Researcher: The chemical problem at this site is that greasy and charged surface sit side by side. A binder has to cover oily side chains and still find partners for the lysines, arginines and aspartates around them. The target is protein pleiotropic regulatory locus 1-like, a WD-repeat protein, and the binder is a 64-residue minibinder.

Target sequence: MVMQVISGHLGWVRSVAFDPSNNWFCTGSADRTIKIWDVASGRLKLTLTGHIEQIRGLAVSSKHTYMFSAGDDKQVKCWDLEQNKVIRSYHGHLSGVYCLALHPTIDILLTGGRDSVCRVWDIRTKMQIFALSGHDNTVCSVFTRPTDPQIVTGSHDTTIKFWDLRYGKTMSTLTHHKKSVRAMAPHPKEHSFASASADNIKKFSLPKGEFLHNMLSQQKTIINTMAVNEDGVMATGGDNGSLWFWDWRSGHNFQQAQTIVQPGSLDSEAGIYALAYDVTGTRLISCEADKTIKMWKEDETATEQTHPLNFKPPKDIRRF

Starting binder sequence: PDFSIVEDPDGYKYLFLNLSDDDDDGSDSDEEKKRQILERLLEFFEALERMIRDGTLRIRRRRR

The predicted pose of the binder on its target:
């Protein structure tokens, strides 16, 4: 399962994003640095400094050689990766920024944080297009899709809100969770997303936001992060260091793993704070409280040796 | 408007908007620039909806 353990950060690793060409990935840490790593070798390529607090969000542009970062220092920065420096800053958040997302087809940036506001920025002019107010607590997760004029936000106020990107107004509020929503993940191909709170993981349709079902087990920890690949394998990272794998379609948990805290680390440093699949969906990166990054891969040898001879589910053409 | 259509490897098409990366004559106030951005966003989404409805764009749909 664990293919590689990557060391180098001096604090909790809080965030991760992959280069769209799948050549490198970046991580943000409580050590206030961003590090860029080679996907193939796991070697450090570059360290970027400029934030004065933890880096909670990262996004990499597919259209430009830009990277975006957001941190507890209220700063949202655009980095030019050809010059390796900050070229723009987006000012307006009144407290730490917990999440960010880059719109896939429009040059806008979405940020959310402790001031309970999701802000929409024009990347180029740095102009704040909207301030999406309505949440009562930290906005910790945000995403958007190219097919619909909507933004989806998850908050510590236990709600998920859908916003109309055309006018900056709330479209609907989902109140199904009874505890803080701490992570959300849209499926890359299907029109649904999952949201996690301490109670459970719920799936909802897109663009309408209709409740579909609960995932069928409880991980029994605060779920800090989620990631979904095209094959419908969802990974969830717990504050206790548990890493669970779920089948998107059925809602069944089919594998449970536990991260191993580095020698000399405290047991309280077992948490998983960020997960991301690489572009192919075959590698999973975990960002952890023990200051390490772990790369996970399906064990091909175990799959061959443990695969039942005649046990296969019916062929499913809807994987995508 | 500065729209383009990009096709993914599966043959689905997406409409792109370059919101503010072209000419800026530098004479507009911040308020006027924001109004122009909002207007371009509305035009983009109207075009997106129209092109999806008339079949110019083929997007991935939810399966039952």
């Amino acid at each position: 399962m664990v293919m590689q353990v990557i060391s180098g950060h001096l604090g909790w690793v809080r965030s991760v994003a992959f280069d769209p060409s799948n050549n490198w990935f970046c991580t943000g840490s409580a050590d206030r640095t961003i590090k860029i790593w080679d996907v193939a070798s796991g070697r450090l390529k570059l360290t970027l400094t400029g934030h004065i607090e933890q880096i909670r969000g990262l996004a990499v542009s597919s259209k430009h050689t830009y990277m975006f970062s957001a941190g507890d220092d209220k700063q949202v920065k655009c980095w030019d990766l050809e010059q390796n420096k900050v070229i723009r800053s987006y000012h307006g958040h009144l407290s730490g920024v917990y999440c960010l997302a880059l719109h896939p087809t429009i040059d806008i940036l979405l940020t959310g944080g402790r001031d309970s506001v999701c802000r929409v920025w024009d990347i180029r002019t740095k102009m704040q297009i909207f301030a999406l107010s309505g949440h009562d607590n930290t906005v910790c997760s945000v995403f958007t899709r190219p097919t619909d004029p909507q933004i989806v936000t998850g908050s510590h106020d236990t709600t998920i809100k859908f916003w109309d990107l055309r006018y900056g107004k709330t479209m609907s509020t989902l109140t199904h969770h009874k505890k803080s929503v701490r992570a959300m993940a849209p499926h890359p191909k299907e029109h649904s997303f999952a949201s996690a709170s301490a109670d459970n993981i719920k799936k909802f349709s897109l663009p309408k936001g209709e409740f579909l079902h609960n995932m069928l087990s409880q991980q029994k920890t605060i779920i800090n992060t989620m990631a979904v690949n095209e094959d419908g394998v969802m990974a969830t990272g717990g504050d206790n260091g548990s890493l669970w794998f779920w089948d998107w379609r059925s809602g069944h948990n089919f594998q449970q793993a536990q991260t191993i805290v580095q020698p000399g680390s405290l047991d309280s440093e077992a948490g998983i704070y960020a997960l991301a699949y690489d572009v192919t969906g075959t590698r999973l990166i975990s960002c952890e409280a023990d200051k390490t990054i772990k790369m996970w891969k399906e064990d091909e040898t175990a799959t061959e040796q443990t695969h039942p001879l005649n046990f296969k589910p019916p062929k499913d053409i809807r994987r995508f | 408007p500065d729209f383009s259509i990009v096709e993914d490897p599966d043959g689905y098409k997406y409409l792109f908007l370059n919101l503010s990366d072209d000419d800026d004559d530098g004479s507009d106030s911040d308020e006027e620039k924001k109004r122009q951005i909002l207007e371009r966003l509305l035009e983009f989404f109207e075009a997106l909806e129209r092109m999806i409805r008339d079949g110019t764009l083929r997007i991935r749909r939810r399966r039952r």

How does the starting binder meet that surface?

Modeller: It uses three stretches. In the binder's long helix, I37, L38, L41 and F45 cover an oily patch that includes the target's I106, I129, F130 and L165. Around the second strand, F16 rests on the target's K63 and T105, while L17 pairs backbone to backbone with T105. After the helix, I59 and R60 lie near the target's T147, K189 and H191. All of this is modelled: the poses are computed, and each verdict on a variant comes from a computed score for the interface, not from a binding experiment.

Researcher: Start in the loop after the helix. What does I59R do, putting a long, positively charged side chain in place of an oily one?

Modeller: I59R is predicted to be advantageous, so it joins the parent sequence. I59 rests on the target's T147, whereas R59 holds no steady contact in this model. Elsewhere, binder Y12 now lies against K189 and the L15 backbone bonds to T105, but R60 loses its contacts with K189 and H191. The contacts don't settle where the gain comes from. One possibility is that arginine simply suits this polar, partly exposed edge better than isoleucine does.

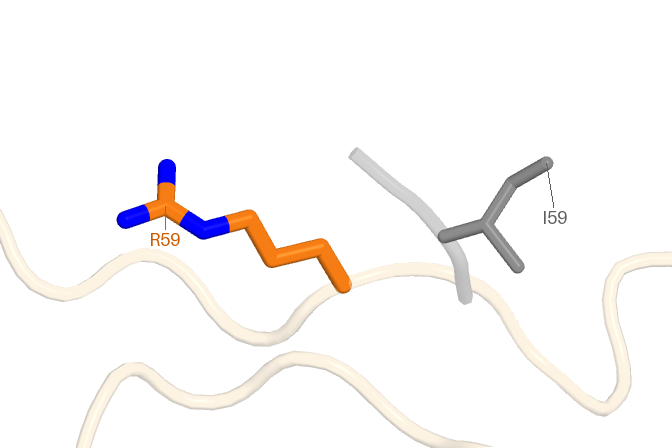
The I59R change, with the old side chain in gray and the new one in orange; no target residue is close enough to be drawn in blue. The close-ups each come from a single predicted structure, whose polar contacts are dashed; only those that persist from model to model count as bonds in the text.

Researcher: L48 sits near the end of the helix. What if it becomes a polar amide, L48N?

Modeller: That variant is inferior by the score, and leucine stays. L48 only grazes the target's P146 and T147, and N48 has no steady contact with either. The L15 backbone bond to T105 also disappears. Asparagine is smaller and more polar, so it probably gives up a little oily contact without finding a polar partner in exchange.

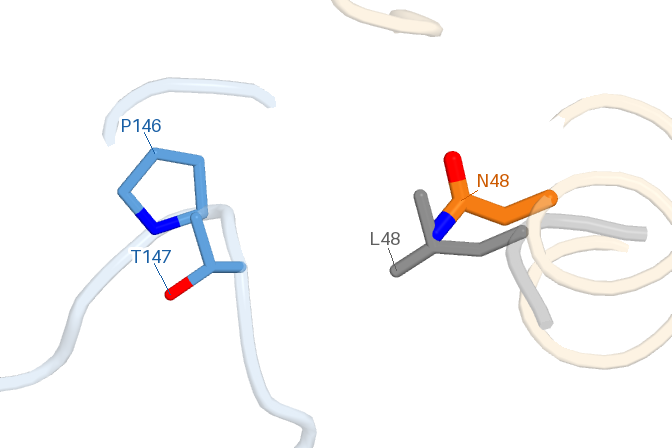
The L48N change beside the target's P146 and T147.

Researcher: Further up the helix, I37R would place a positive charge where the target has an acidic residue nearby. Does that pay?

Modeller: No, I37R is expected to hurt badly, and the parent sequence is unchanged. The charge does find its partner, as R37 forms a salt bridge with the target's D122. But I37 also covers I129, and that contact goes. L41 loses I129 as well, and L15 loses its backbone bond to T105. A likely reading is that one salt bridge doesn't repay the oily contact given up around I129.

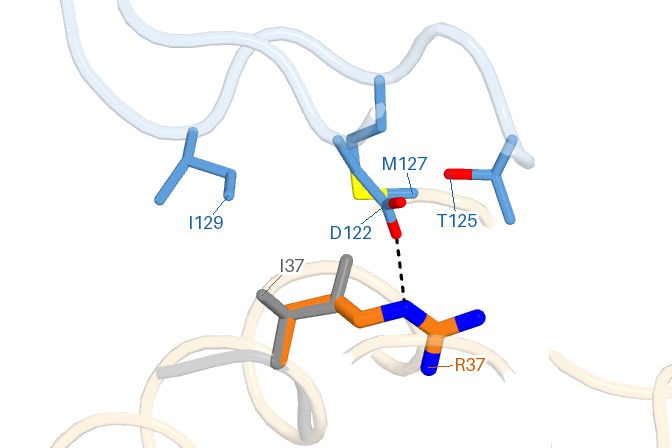
The I37R change among the target's D122, T125, M127 and I129.

Researcher: What about F45L, which keeps the position oily but swaps an aromatic ring for a smaller side chain?

Modeller: F45L is predicted to be strongly damaging, so phenylalanine remains. F45 reaches four target residues at once: I106, P149, L165 and R166. With leucine, the model doesn't settle on a pose it can trust, so L45's own contacts can't be read. The loss of size and of the flat ring is the plausible cause, since leucine is just as oily in character.

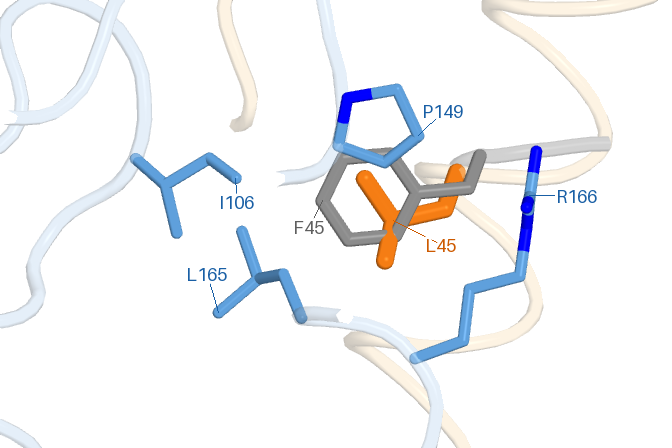
The F45L change near the target's I106, P149, L165 and R166.

Researcher: Move to the second strand. F16W offers a larger aromatic side chain. Is there room for it?

Modeller: The variant fares far worse in the prediction and isn't kept. W16 still touches the target's K63 and T105 and even adds D107, so the damage isn't a loss of local contact. What changes is the neighbourhood: binder D10 loses its salt bridge with K189, and Y12 comes away from K189. The bulkier ring may shift this edge of the binder, though that is only an inference.

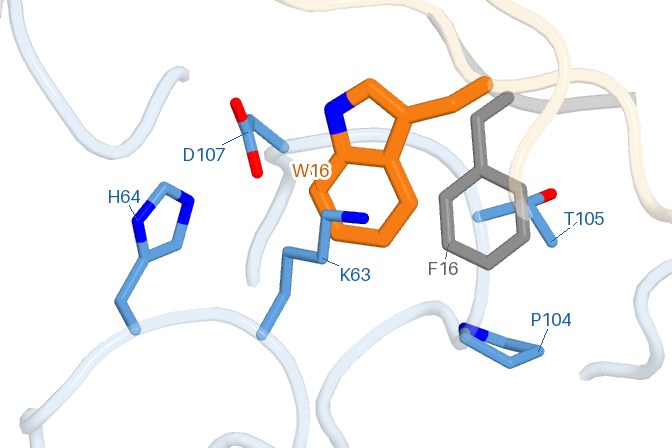
The F16W change near the target's K63, H64, P104, T105 and D107.

Researcher: Next door in the loop is L17. Does L17I, a change of shape with no change in polarity, matter?

Modeller: It does: L17I is expected to hurt, and L17 stays. The leucine rests on the target's I106 while its backbone pairs with T105. I17 has only marginal contact with this stretch, and that backbone pairing is gone. S20 gains a hydrogen bond to D122, and L41 moves from I106 and I129 to F130. Isoleucine is branched close to the backbone, which may fit less well here.

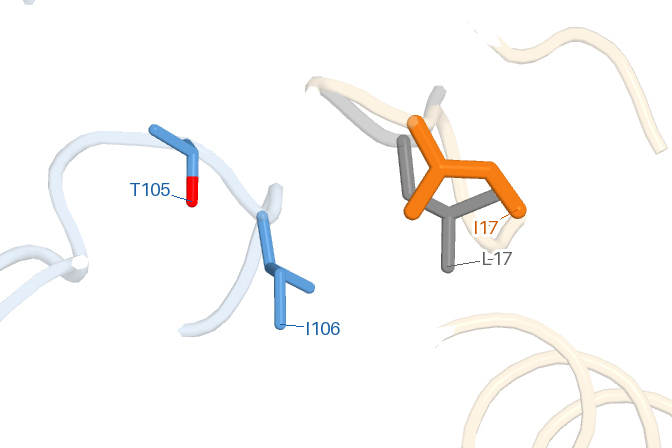
The L17I change beside the target's T105 and I106.

Researcher: Try the same kind of swap on the helix, L38I.

Modeller: Here the change is tolerated, with a score about level with the parent sequence, which keeps leucine. Both side chains rest on the target's I129 and F130. The two are equally oily and equal in size, so it is reasonable that the surface hardly distinguishes them.

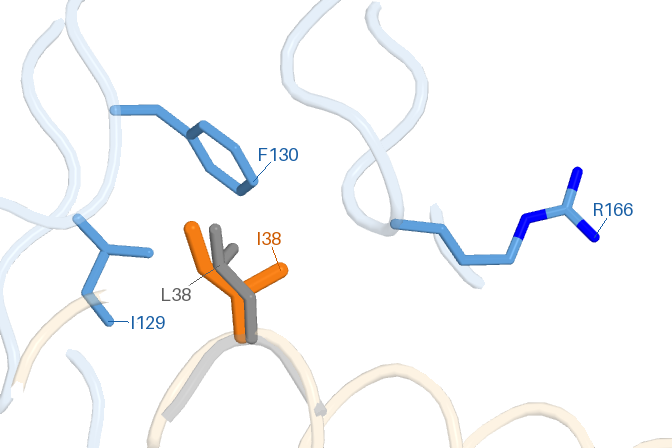
The L38I change near the target's I129, F130 and R166.

Researcher: Back to the strand. F16Y keeps the ring and adds only a hydroxyl group. Is that harmless?

Modeller: By the score it is inferior, so F16 remains. Y16 touches the same two target residues as before, K63 and T105. The recorded losses lie nearby: Y12 leaves K189, and the L15 backbone bond to T105 goes. The added hydroxyl shows no polar partner on the target, which may be why it brings no benefit.

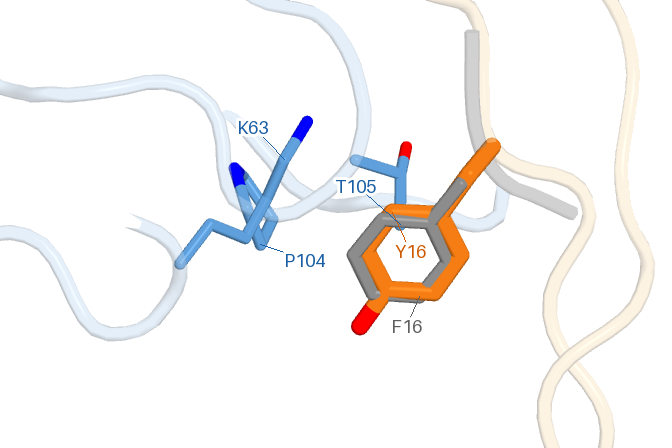
The F16Y change near the target's K63, P104 and T105.

Researcher: And F16I, oily but without a ring?

Modeller: F16I is predicted to be damaging too, and it is set aside. I16 keeps T105 but loses K63. The L15 backbone bond to T105 and L41's contact with I129 also vanish. Isoleucine is smaller and has no aromatic face, so it probably covers less of the lysine.

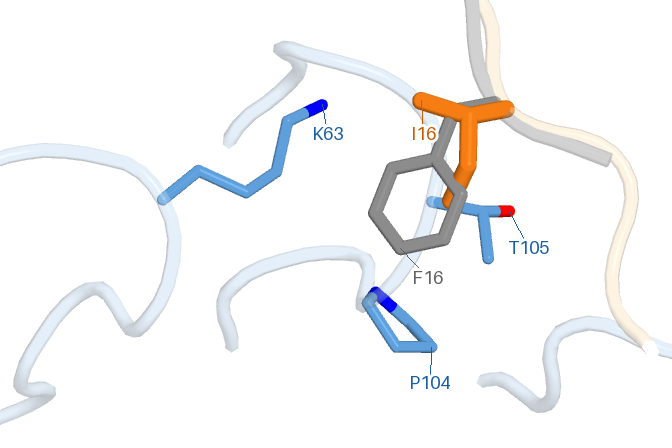
The F16I change near the target's K63, P104 and T105.

Researcher: What if the strand answers K63 with a negative charge? The variant is F16D/N18Q, which also lengthens the amide side chain two residues along.

Modeller: The pair is strongly damaging in the prediction, and neither change is carried forward. D16 does make a salt bridge with the target's K63, but the ring's contact with T105 is lost. N18 has a hydrogen bond to K63, and Q18 has no steady contact. Y12 and L15 lose their contacts as well, while the S20 backbone gains a bond to R124. The salt bridge evidently doesn't make up for the rest, but the two changes come together, so the harm can't be divided between them.

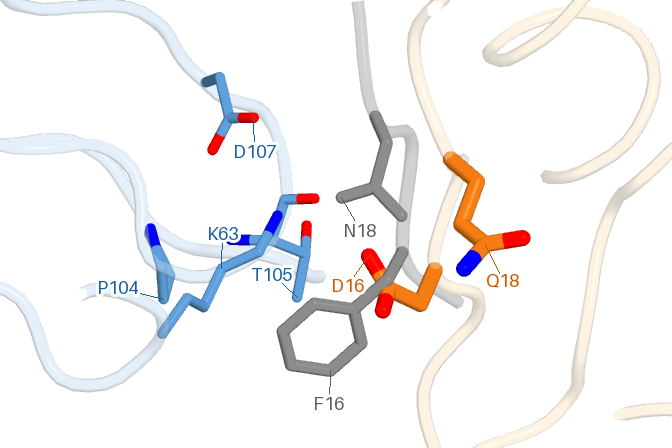
The F16D/N18Q change near the target's K63, P104, T105 and D107.

Researcher: Consider another pair, L17A/R60Y. One side chain shrinks in the loop after the strand, and an aromatic one replaces a charge in the loop after the helix.

Modeller: Together they are expected to help, and both enter the parent sequence. A17 gives up the oily contact with I106, yet its backbone pairs with both T105 and D107. R60 has no steady contact in the parent sequence, whereas Y60 rests on T147 and H191 and hydrogen-bonds to D148. Tyrosine can offer a ring and a hydroxyl at once, which plausibly suits that mixed spot. Neither change is scored alone, so the credit stays shared.

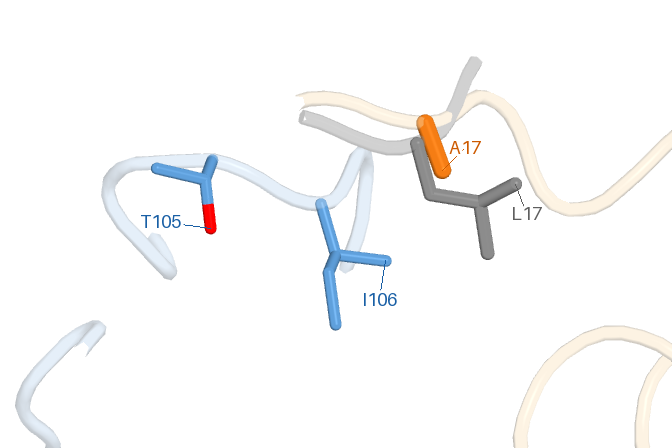
The L17A change, from the L17A/R60Y variant, beside the target's T105 and I106.

Researcher: F44 is on the helix next to F45. Does F44Y gain anything from a hydroxyl?

Modeller: Yes, F44Y is superior by the score and becomes part of the parent sequence. Like F44, Y44 rests on the target's I106, and it adds a hydrogen bond to T105. The likely reason is simple: the ring's contact is kept, and the new polar group has a partner.

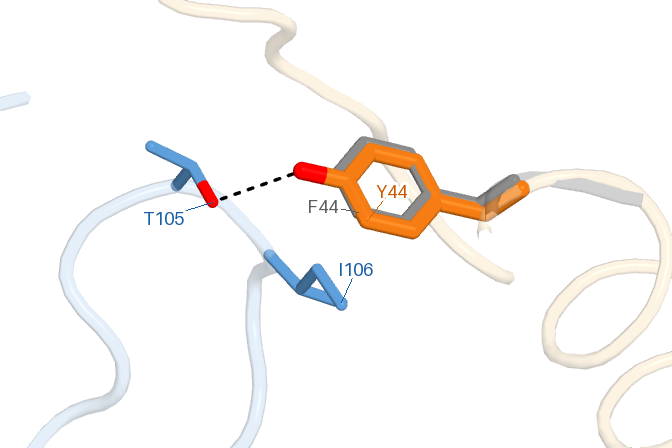
The F44Y change beside the target's T105 and I106.

Researcher: Return to L38, this time with a charge: L38R.

Modeller: The score barely moves, so this one counts as tolerated, and leucine stays. R38 keeps its contact with F130 and hydrogen-bonds to the backbone of I129. K34 loses I129, while L41 picks up L165 and the A17 backbone bonds to K63. Arginine has a long oily stretch as well as a charged end, which may be how it replaces what leucine provides.

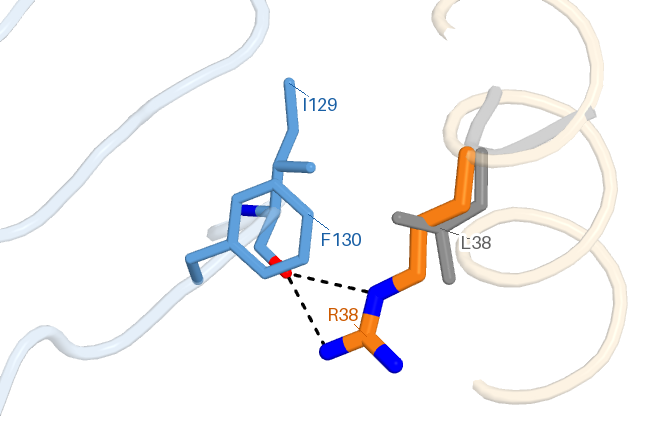
The L38R change beside the target's I129 and F130.

Researcher: Does the same hold one turn further along, with L42R?

Modeller: L42R is also predicted to be about neutral, and the parent sequence keeps L42. Leucine rests on the target's R166 and Y167. R42 stays against Y167 and hydrogen-bonds to the backbone of R166. The new bond may offset the lost oily contact, even with another arginine so close.

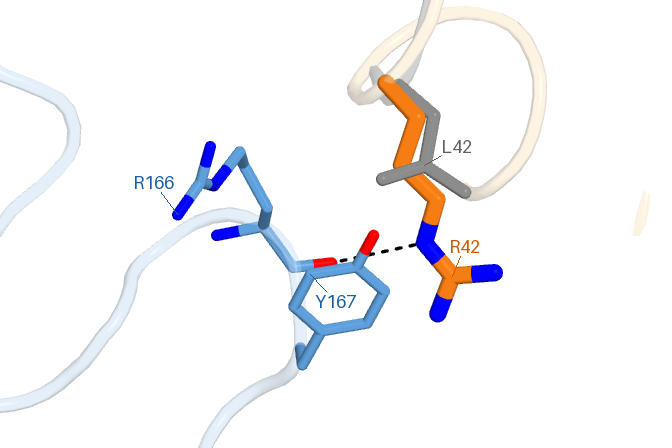
The L42R change beside the target's R166 and Y167.

Researcher: Now F45Y/R61M, which adds a hydroxyl to the ring at 45 and swaps a charge for an oily side chain in the loop after the helix.

Modeller: The combination is expected to hurt, and neither change is kept. Y45 touches the same four target residues as F45. M61 removes a positive charge from beside K189 and rests on R145, P188 and K189. Against that, R59 loses its salt bridge with D148. That loss may contribute, but the contacts don't show which change is responsible.

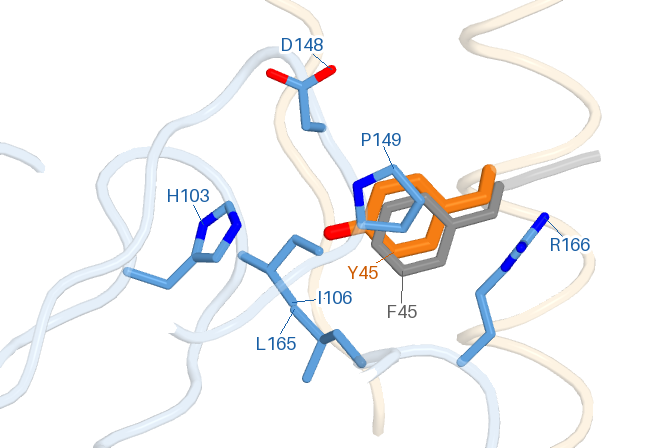
The F45Y change, from the F45Y/R61M variant, near the target's H103, I106, D148, P149, L165 and R166.

Researcher: Which sequence stands at the end?

Modeller: The best by the score carries I59R, L17A, R60Y and F44Y, and it is predicted to be far superior to the starting binder. In its model, R59 now has clear partners: a salt bridge with the target's D148 and a hydrogen bond to the backbone of T147.

Final binder sequence: PDFSIVEDPDGYKYLFANLSDDDDDGSDSDEEKKRQILERLLEYFEALERMIRDGTLRRYRRRR

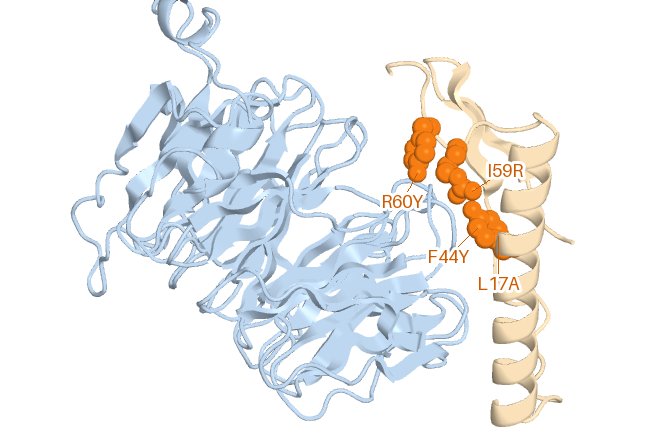
The whole final complex, with the target in pale blue, the binder in pale orange, and the side chains that differ from the start as orange spheres.

Researcher: So what does this target want from a binder?

Modeller: The predictions favor an oily, well-filled helix face with polar groups placed where they find partners. Position 45 wants phenylalanine against I106, P149, L165 and R166: leucine is strongly damaging, and tyrosine does poorly in its one trial, alongside R61M. Position 37 wants an oily side chain over I129, even with D122 in reach. Position 16 wants phenylalanine on K63 and T105, since tryptophan, tyrosine and isoleucine all hurt, as does aspartate when paired with N18Q. Leucine is also preferred to asparagine at 48.

Other positions are more forgiving. Position 38 accepts leucine, isoleucine or arginine, and 42 accepts leucine or arginine. Tyrosine at 44 helps by reaching T105 while still covering I106, and arginine at 59 helps near T147 and D148. Alanine at 17 and tyrosine at 60 look favorable only as a pair, though isoleucine at 17 is inferior to leucine.

What to avoid is trading broad oily contact for a single salt bridge, as I37R does, or assuming that a larger ring or an extra hydroxyl must help. The same hydroxyl is expected to help at 44, where it has a partner, and to hurt at 16, where none appears.